The target is a DUF3224 domain-containing protein from Planctomycetota, or possibly one domain of it.

Target sequence: MLTLCLFCINYLAASEVQAAKVMTLEGKGTVVKEKGMERIHVSGTVKGYINGTFVWEETHAGASGAGNASERGEITITGEDGYTLILKFTGKASMQNVSGGATESATGSFSYLDGTGPWRGRLPSGTYTKAGVFKGDSVELSMTLTVESE

Starting minibinder: SEKEEIIEEILRFLERYKDEDEEVRDLEEFFRDFLENNGGEASVEELRGTYEYFQREREISLRRRRRRR

This is the structural model for those sequences.
């Protein structure tokens, strides 16, 4: 009886630790066309695995309104603890024209690029999903990052 | 043509470095999508701008590799 209770406690603790490896990023920003490519700069809030703020800097292949495109760039995350994590990402986006603009759905991967303090020993990497809404030169992004290795 | 010459130069750059640099491998896929998204109608100016971007990305990758040694 006592041994069974100890197993249950340990199982619950381990489950809670694993569930903490997801974070959501939500923000707003701008799109700038540059020599046939699009540059996207978005900032906002991070919640989950890290609580804080982020900057998402992206280069998007081409400027077409609909279709598939590659994307790549960097994510700078500043936690409430003051430590900084910089991630590199690559992915694929699907764009759809809608009334008044476009929407985006993307998936990809990220890897550790740089960081301060404890991040230098952890080197997180994983996958992301992204949804975007584009109106003129404005963009709103929502991302989910899942850390799969560290 | 001038377009074809620039495209060939970009492809040689990508082929030369893609096996030793994962960033360059990612740039090859990016370039393919760039060409598809512009319908093969990319201007000489756009192709030159893309090549300059790839060269800068290679330089950044090299500087970061030196820091990680």
């Amino acid at each position: 009886m006592l041994t069974l209770c100890l197993f249950c406690i340990n199982y619950l603790a381990a489950s809670e630790v694993q569930a903490a490896k997801v974070m959501t990023l939500e923000g707003k920003g701008t799109v700038v066309k540059e020599k046939g490519m699009e540059r996207i700069h978005v900032s906002g809030t991070v919640k989950g695995y890290i609580n804080g703020t982020f900057v998402w800097e992206e280069t998007h292949a081409g400027a077409s309104g609909a279709g598939n495109a590659s994307e790549r760039g960097e994510i700078t995350i500043t936690g409430e603890d003051g430590y900084t994590l910089i991630l590199k990402f690559t992915g694929k986006a699907s764009m759809q024209n809608v009334s008044g603009g476009a929407t985006e759905s993307a998936t990809g991967s990220f890897s550790y690029l740089d960081g301060t303090g404890p991040w230098r020993g952890r080197l997180p990497s994983g996958t992301y999903t992204k949804a975007g809404v584009f109106k003129g030169d404005s963009v709103e992004l929502s991302m989910t990052l899942t850390v799969e290795s560290e | 043509s001038e377009k074809e010459e620039i495209i060939e130069e970009i492809l040689r750059f990508l082929e030369r470095y893609k096996d030793e640099d994962e960033e360059v491998r990612d740039l090859e896929e990016f370039f393919r999508d760039f060409l598809e998204n512009n319908g093969g109608e990319a201007s000489v100016e756009e192709l030159r701008g893309t090549y300059e971007y790839f060269q800068r990305e290679r330089e950044i990758s090299l500087r970061r590799r030196r820091r990680r040694r």

Every structure and outcome here is computed rather than measured, with each effect drawn from a comparison of predicted interfaces.

The first round changes the binder's Arg63 to Glu, at a position in helix 3 that makes no steady contact with the target. The prediction is essentially no change in binding. The glutamate finds no partner either, which probably explains why reversing the charge matters so little. The starting design remains the best so far.

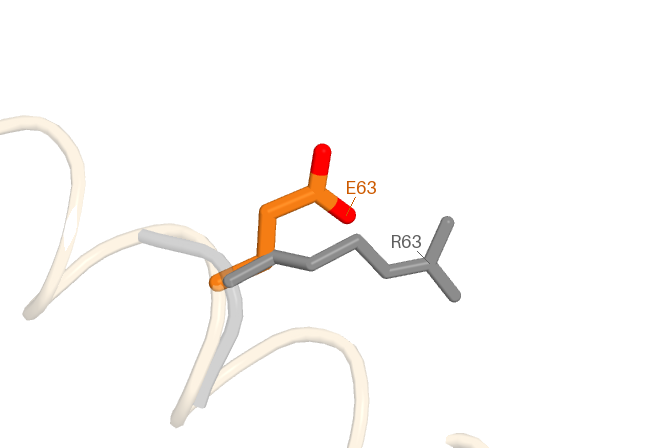
Arg63 to Glu, with the old binder laid onto the new pose and no target residue near enough to draw; close-ups show the old side chain in gray, the new in orange and target residues in blue. In every panel, a dashed line is a polar contact in that particular model; the discussion ignores those that don't recur across predictions.

Next comes Arg65 to Gln, at another helix 3 position without a lasting contact. The variant's predicted association is on par with the best design so far. Gln65 stays clear of the target, and although the binder's Arg68 gains a hydrogen bond to the backbone of target Leu113, no advantage follows. The substitution is dropped.

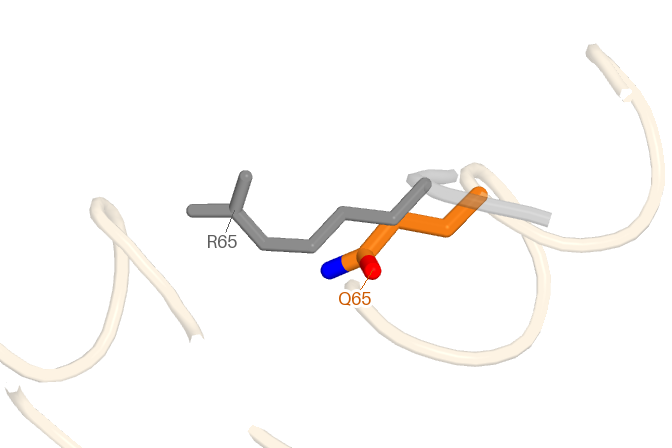
Arg65 to Gln, with no target residue near enough to draw.

The third round changes Arg16 to Lys in helix 1, where the arginine has no regular target partner. Predicted affinity is neither gained nor lost. Lysine preserves the positive charge and likewise stays off the interface, so Arg16 is retained.

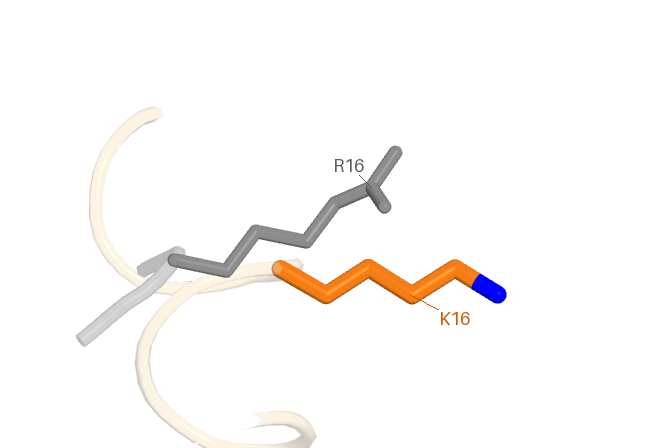
Arg16 to Lys, with no target residue in range.

In helix 2, the binder's Asn37 only grazes target Asn68 and Ala69. This round changes Asn37 to His. As far as predicted binding goes, the substitution is neutral. The histidine ring rests against Asn68, but that seems too small an addition to matter, and it is not kept.

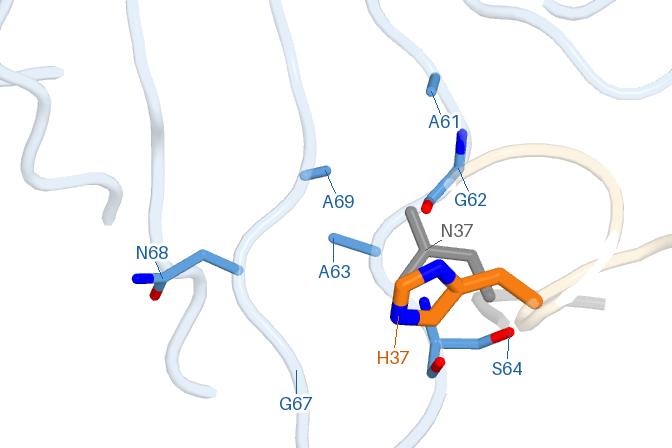
Asn37 to His, near target Gly62, Asn68 and Ala69.

The next substitution is Phe34 to Glu, replacing a helix 2 ring that lies against target Ala61. The modelled interaction is greatly weakened. The variant cannot be placed on the target with confidence, so its contacts are unknown. A likely reason is that a carboxylate is costly to strip of water and a poor substitute for a ring beside alanine's methyl group. Phe34 stays.

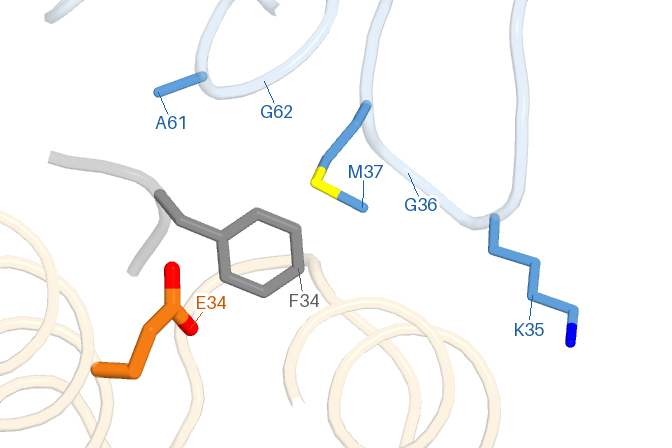
Phe34 to Glu, with the variant laid onto the earlier pose near target Gly36, Met37, Ala61 and Gly62.

The binder's Glu57, in helix 3, forms a salt bridge with target Arg72. Changing Glu57 to Phe gives a much worse predicted binder. No reliable binding pose emerges. The loss of a countercharge for Arg72 is a plausible cause, though the added bulk may also contribute. The glutamate is retained.

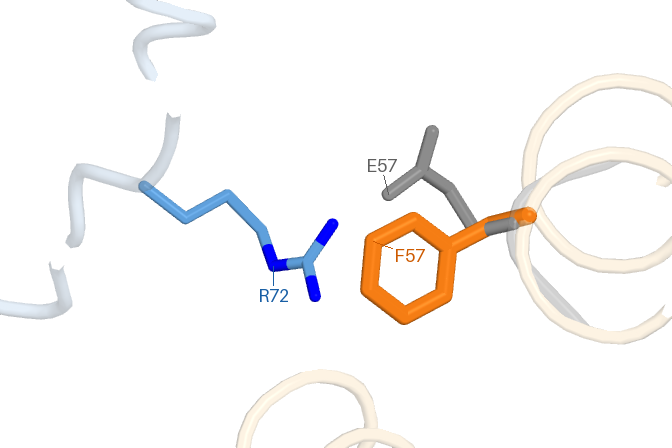
Glu57 to Phe, with the variant laid onto the earlier pose beside target Arg72.

Glu23 in the binder's helix 2 makes salt bridges with target Arg72 and Lys88. With Glu23 to Gln, the computed association is about level with the best design so far. The glutamine only brushes Arg72, Lys88 and Leu113. Meanwhile, binder Glu22 pairs with Lys88, and binder Arg68 hydrogen-bonds to the Leu113 backbone. A neighboring acid may thus be covering for the missing charge. The substitution is not adopted.

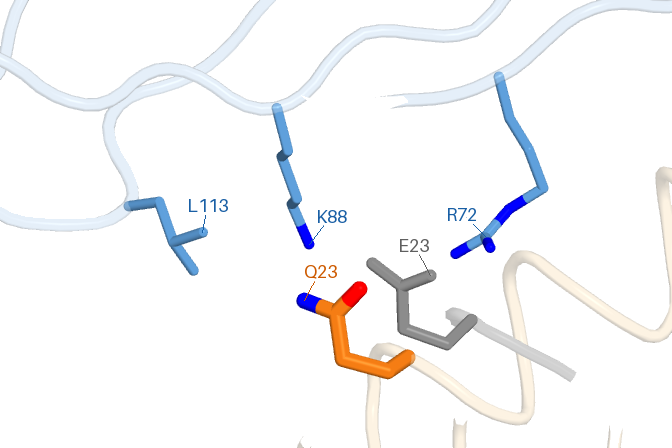
Glu23 to Gln, with target Arg72, Lys88 and Leu113.

The eighth round changes Asn37 to Tyr, again replacing the residue that skims target Asn68 and Ala69. As a result, predicted affinity is gained. Tyrosine packs against both and also against target Gly62. Glycine and alanine leave the backbone exposed, and a broad ring can probably cover that surface more fully than asparagine or the smaller histidine. The Tyr37 variant becomes the best design so far.

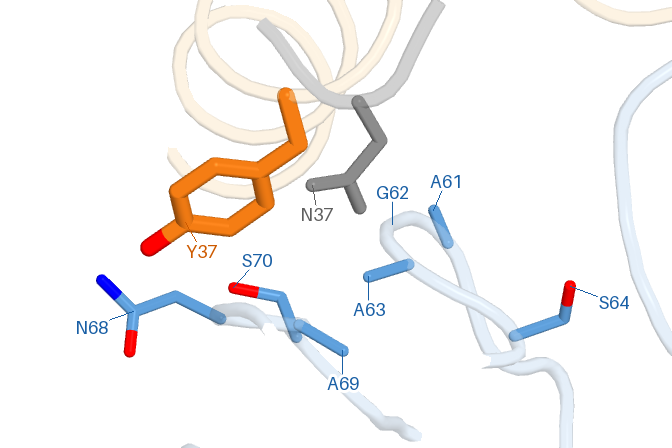
Asn37 to Tyr, with target Gly62, Asn68, Ala69 and Ser70.

On that design, the next substitution is Gly49 to Asn in helix 3, where glycine makes only glancing contact with target Lys35 and Met37. For predicted binding, this is beneficial. Asn49 hydrogen-bonds to the backbone of Lys35, in a target loop. Elsewhere, binder Glu45 packs against Lys35 while Glu52 loses its salt bridge to it, binder Asp26 meets target Thr90, and binder Arg56 sits near the like-charged target Arg39. The new hydrogen bond may drive the gain, and replacing flexible glycine may also steady the helix. Asn49 is carried forward.

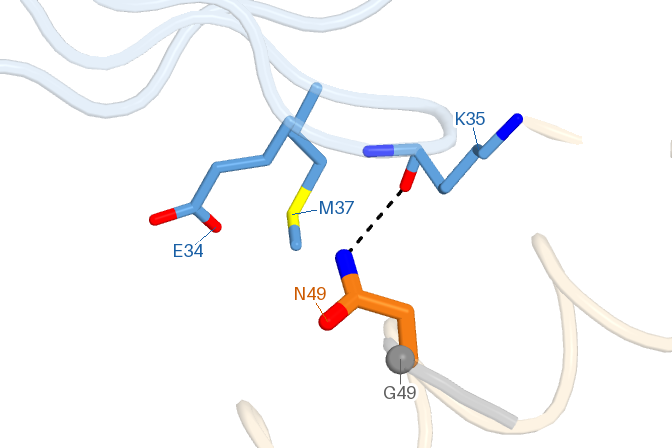
Gly49 to Asn, with target Glu34, Lys35 and Met37.

The binder's Asp33, in helix 2, packs against and hydrogen-bonds to target Ser70, and forms a salt bridge with target Lys92. In the Asp33 to Asn variant, the predicted interaction is much weaker. Asparagine merely rests on Lys92, and the helix rearranges its contacts. Binder Phe30, Tyr37 and Asn38 gain some, but Glu23 loses target Lys88, Asp26 loses Thr90 and Tyr37 loses Gly62. Because the two side chains are so similar in shape, the charge probably helps position the helix in this design. Asp33 stays.

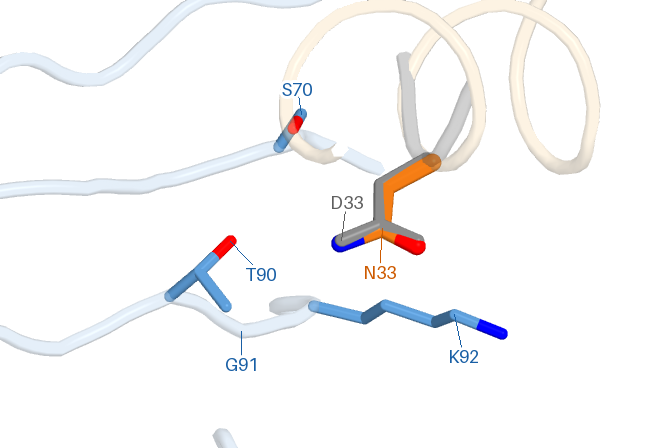
Asp33 to Asn, with the old binder laid onto the new pose near target Ser70, Thr90 and Lys92.

Next door, the binder's Arg32 has no steady hold on the target. Changing Arg32 to Met yields a worse predicted binder. Methionine makes no lasting contact either, so the contacts do not explain the result. The substitution is discarded.

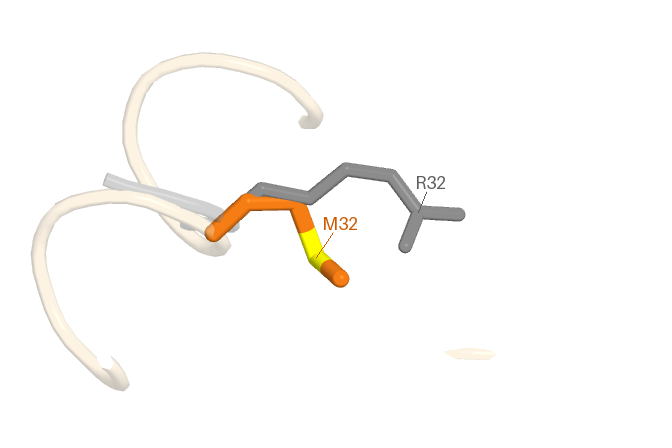
Arg32 to Met, with no target residue near enough to draw.

The twelfth round changes Tyr37 to Thr, replacing the ring that now lies across target Gly62, Asn68, Ala69 and Ser70. The variant's predicted association is strongly disfavored relative to the best design so far. Threonine touches only Gly62 and Ala63 in the loop, apparently too short to reach the adjoining strand. Its branched side chain is also less suited to a helix. Tyr37 is retained.

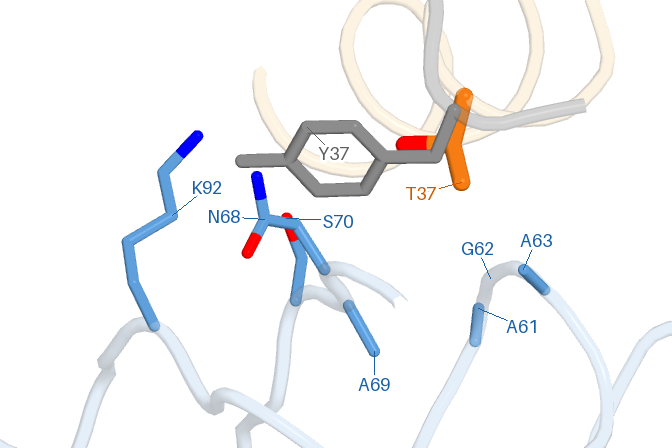
Tyr37 to Thr, with target Gly62, Ala63, Asn68, Ala69 and Ser70.

In the best design so far, the binder's Phe34 leans on target Gly36. As a result of Phe34 to His, predicted affinity is lost. Histidine packs against target Ala61, and binder Asp26 loses contact with target Thr90. Together with the glutamate result, this suggests that the site prefers a nonpolar side chain and that a ring alone is not enough. Phenylalanine remains.

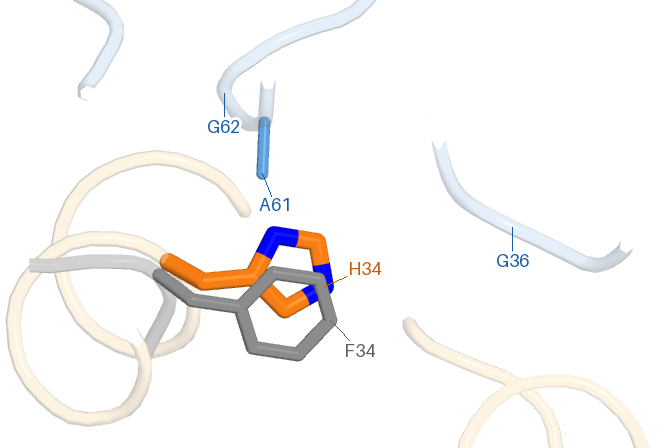
Phe34 to His, with target Gly36, Ala61 and Gly62.

Asp26, in the binder's helix 2, forms a salt bridge with target Lys88 and rests against Thr90. For modelled binding, Asp26 to Asn is detrimental. Asparagine gives up those contacts and hydrogen-bonds to target Arg72, presumably a poor trade for a charged pair on this basic surface. Asp26 is kept.

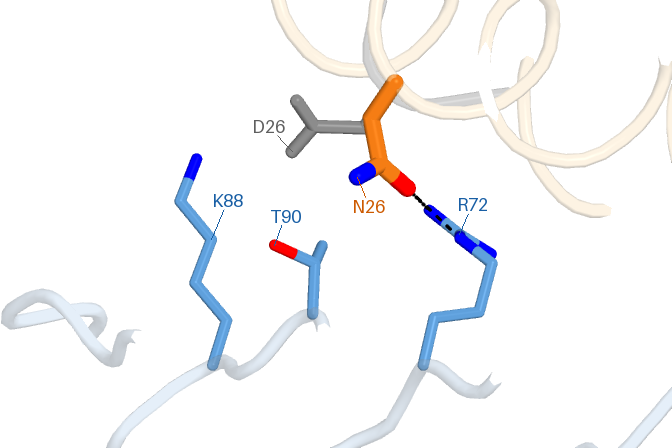
Asp26 to Asn, with target Arg72, Lys88 and Thr90.

The next round changes Phe30 to Gln, replacing a helix 2 ring that spans target Ala61, Ser70, Glu71 and Arg72. The computed interaction is severely weakened. The variant has no dependable pose, so no new contacts can be read. A flexible, polar glutamine probably cannot replace a flat nonpolar face lying across neighboring strands. Phe30 stays.

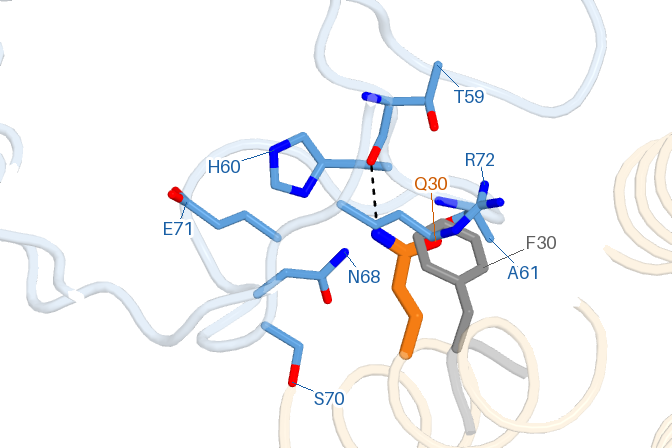
Phe30 to Gln, with target Ala61, Ser70, Glu71 and Arg72.

In helix 3, the binder's Thr50 scarcely reaches target Met37. Changing Thr50 to Leu gives a better predicted binder. Leucine packs against the methionine, a good nonpolar match, and it also favors helices more than threonine does. Binder Phe34 gains contact with target Gly62, and binder Glu41 hydrogen-bonds to target Ser64. Binder Asp33 lets go of Ser70 and Lys92, so those contacts appear dispensable in this variant. Leu50 is carried forward.

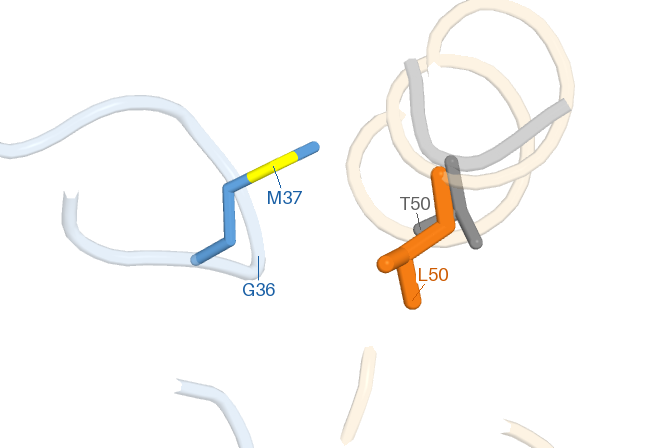
Thr50 to Leu, with target Gly36 and Met37.

Arg16 to Lys is now tried on this design, where the arginine still has no steady target contact. The predicted association is on par with the best design so far. Lysine again stays off the interface, and binder Phe34 loses its contact with target Gly62 at no evident cost. The substitution is not kept.

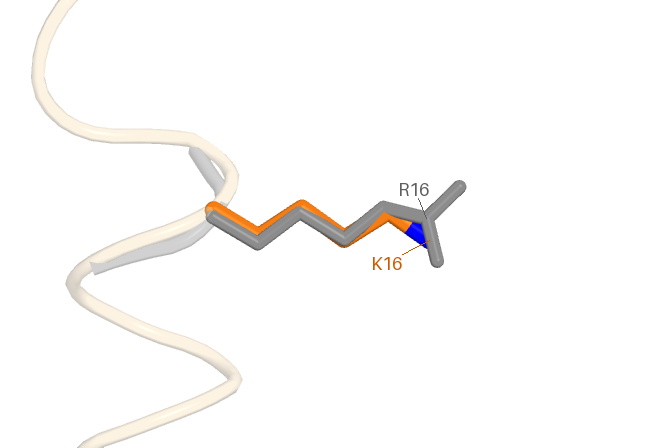
Arg16 to Lys, with no target residue close enough to show.

The best design overall carries Asn37 to Tyr, Gly49 to Asn and Thr50 to Leu. It is predicted to bind far better than the starting design, with a confidently modelled interface.

Final sequence: SEKEEIIEEILRFLERYKDEDEEVRDLEEFFRDFLEYNGGEASVEELRNLYEYFQREREISLRRRRRRR

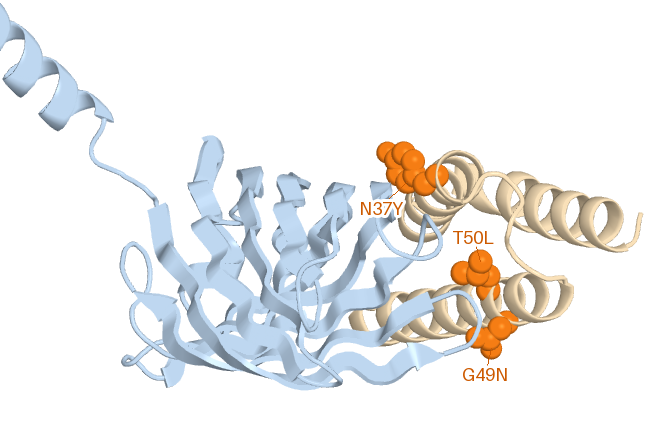
The whole final complex, with the target in pale blue, the binder in pale orange and the side chains that differ from the start as orange spheres.

Against this target, the predictions favor large rings along binder helix 2: Phe30 over target Ala61 and Ser70 through Arg72, Phe34 on Ala61 and Gly62, and Tyr37 across Gly62, Asn68 and Ala69. In helix 3, they favor an asparagine at 49 that reaches the target's Lys35 backbone and a nonpolar leucine at 50 against Met37. Binder Tyr53 also packs on target Met37, Arg39 and Thr59, though no round tests it.

The target's basic patch is best met with acids, particularly binder Glu57 for Arg72 and Asp26 for Lys88, while Glu23 is more forgiving. Asp33 is worth keeping, although its contacts fade once Leu50 is present. The predictions argue against polar replacements at 30 and 34, a short side chain at 37, and removing the charge at 26, 33 or 57. The substitutions at 16, 63 and 65 make little difference, but the predicted cost of replacing Arg32 shows that a residue with no steady target contact is not always free to change.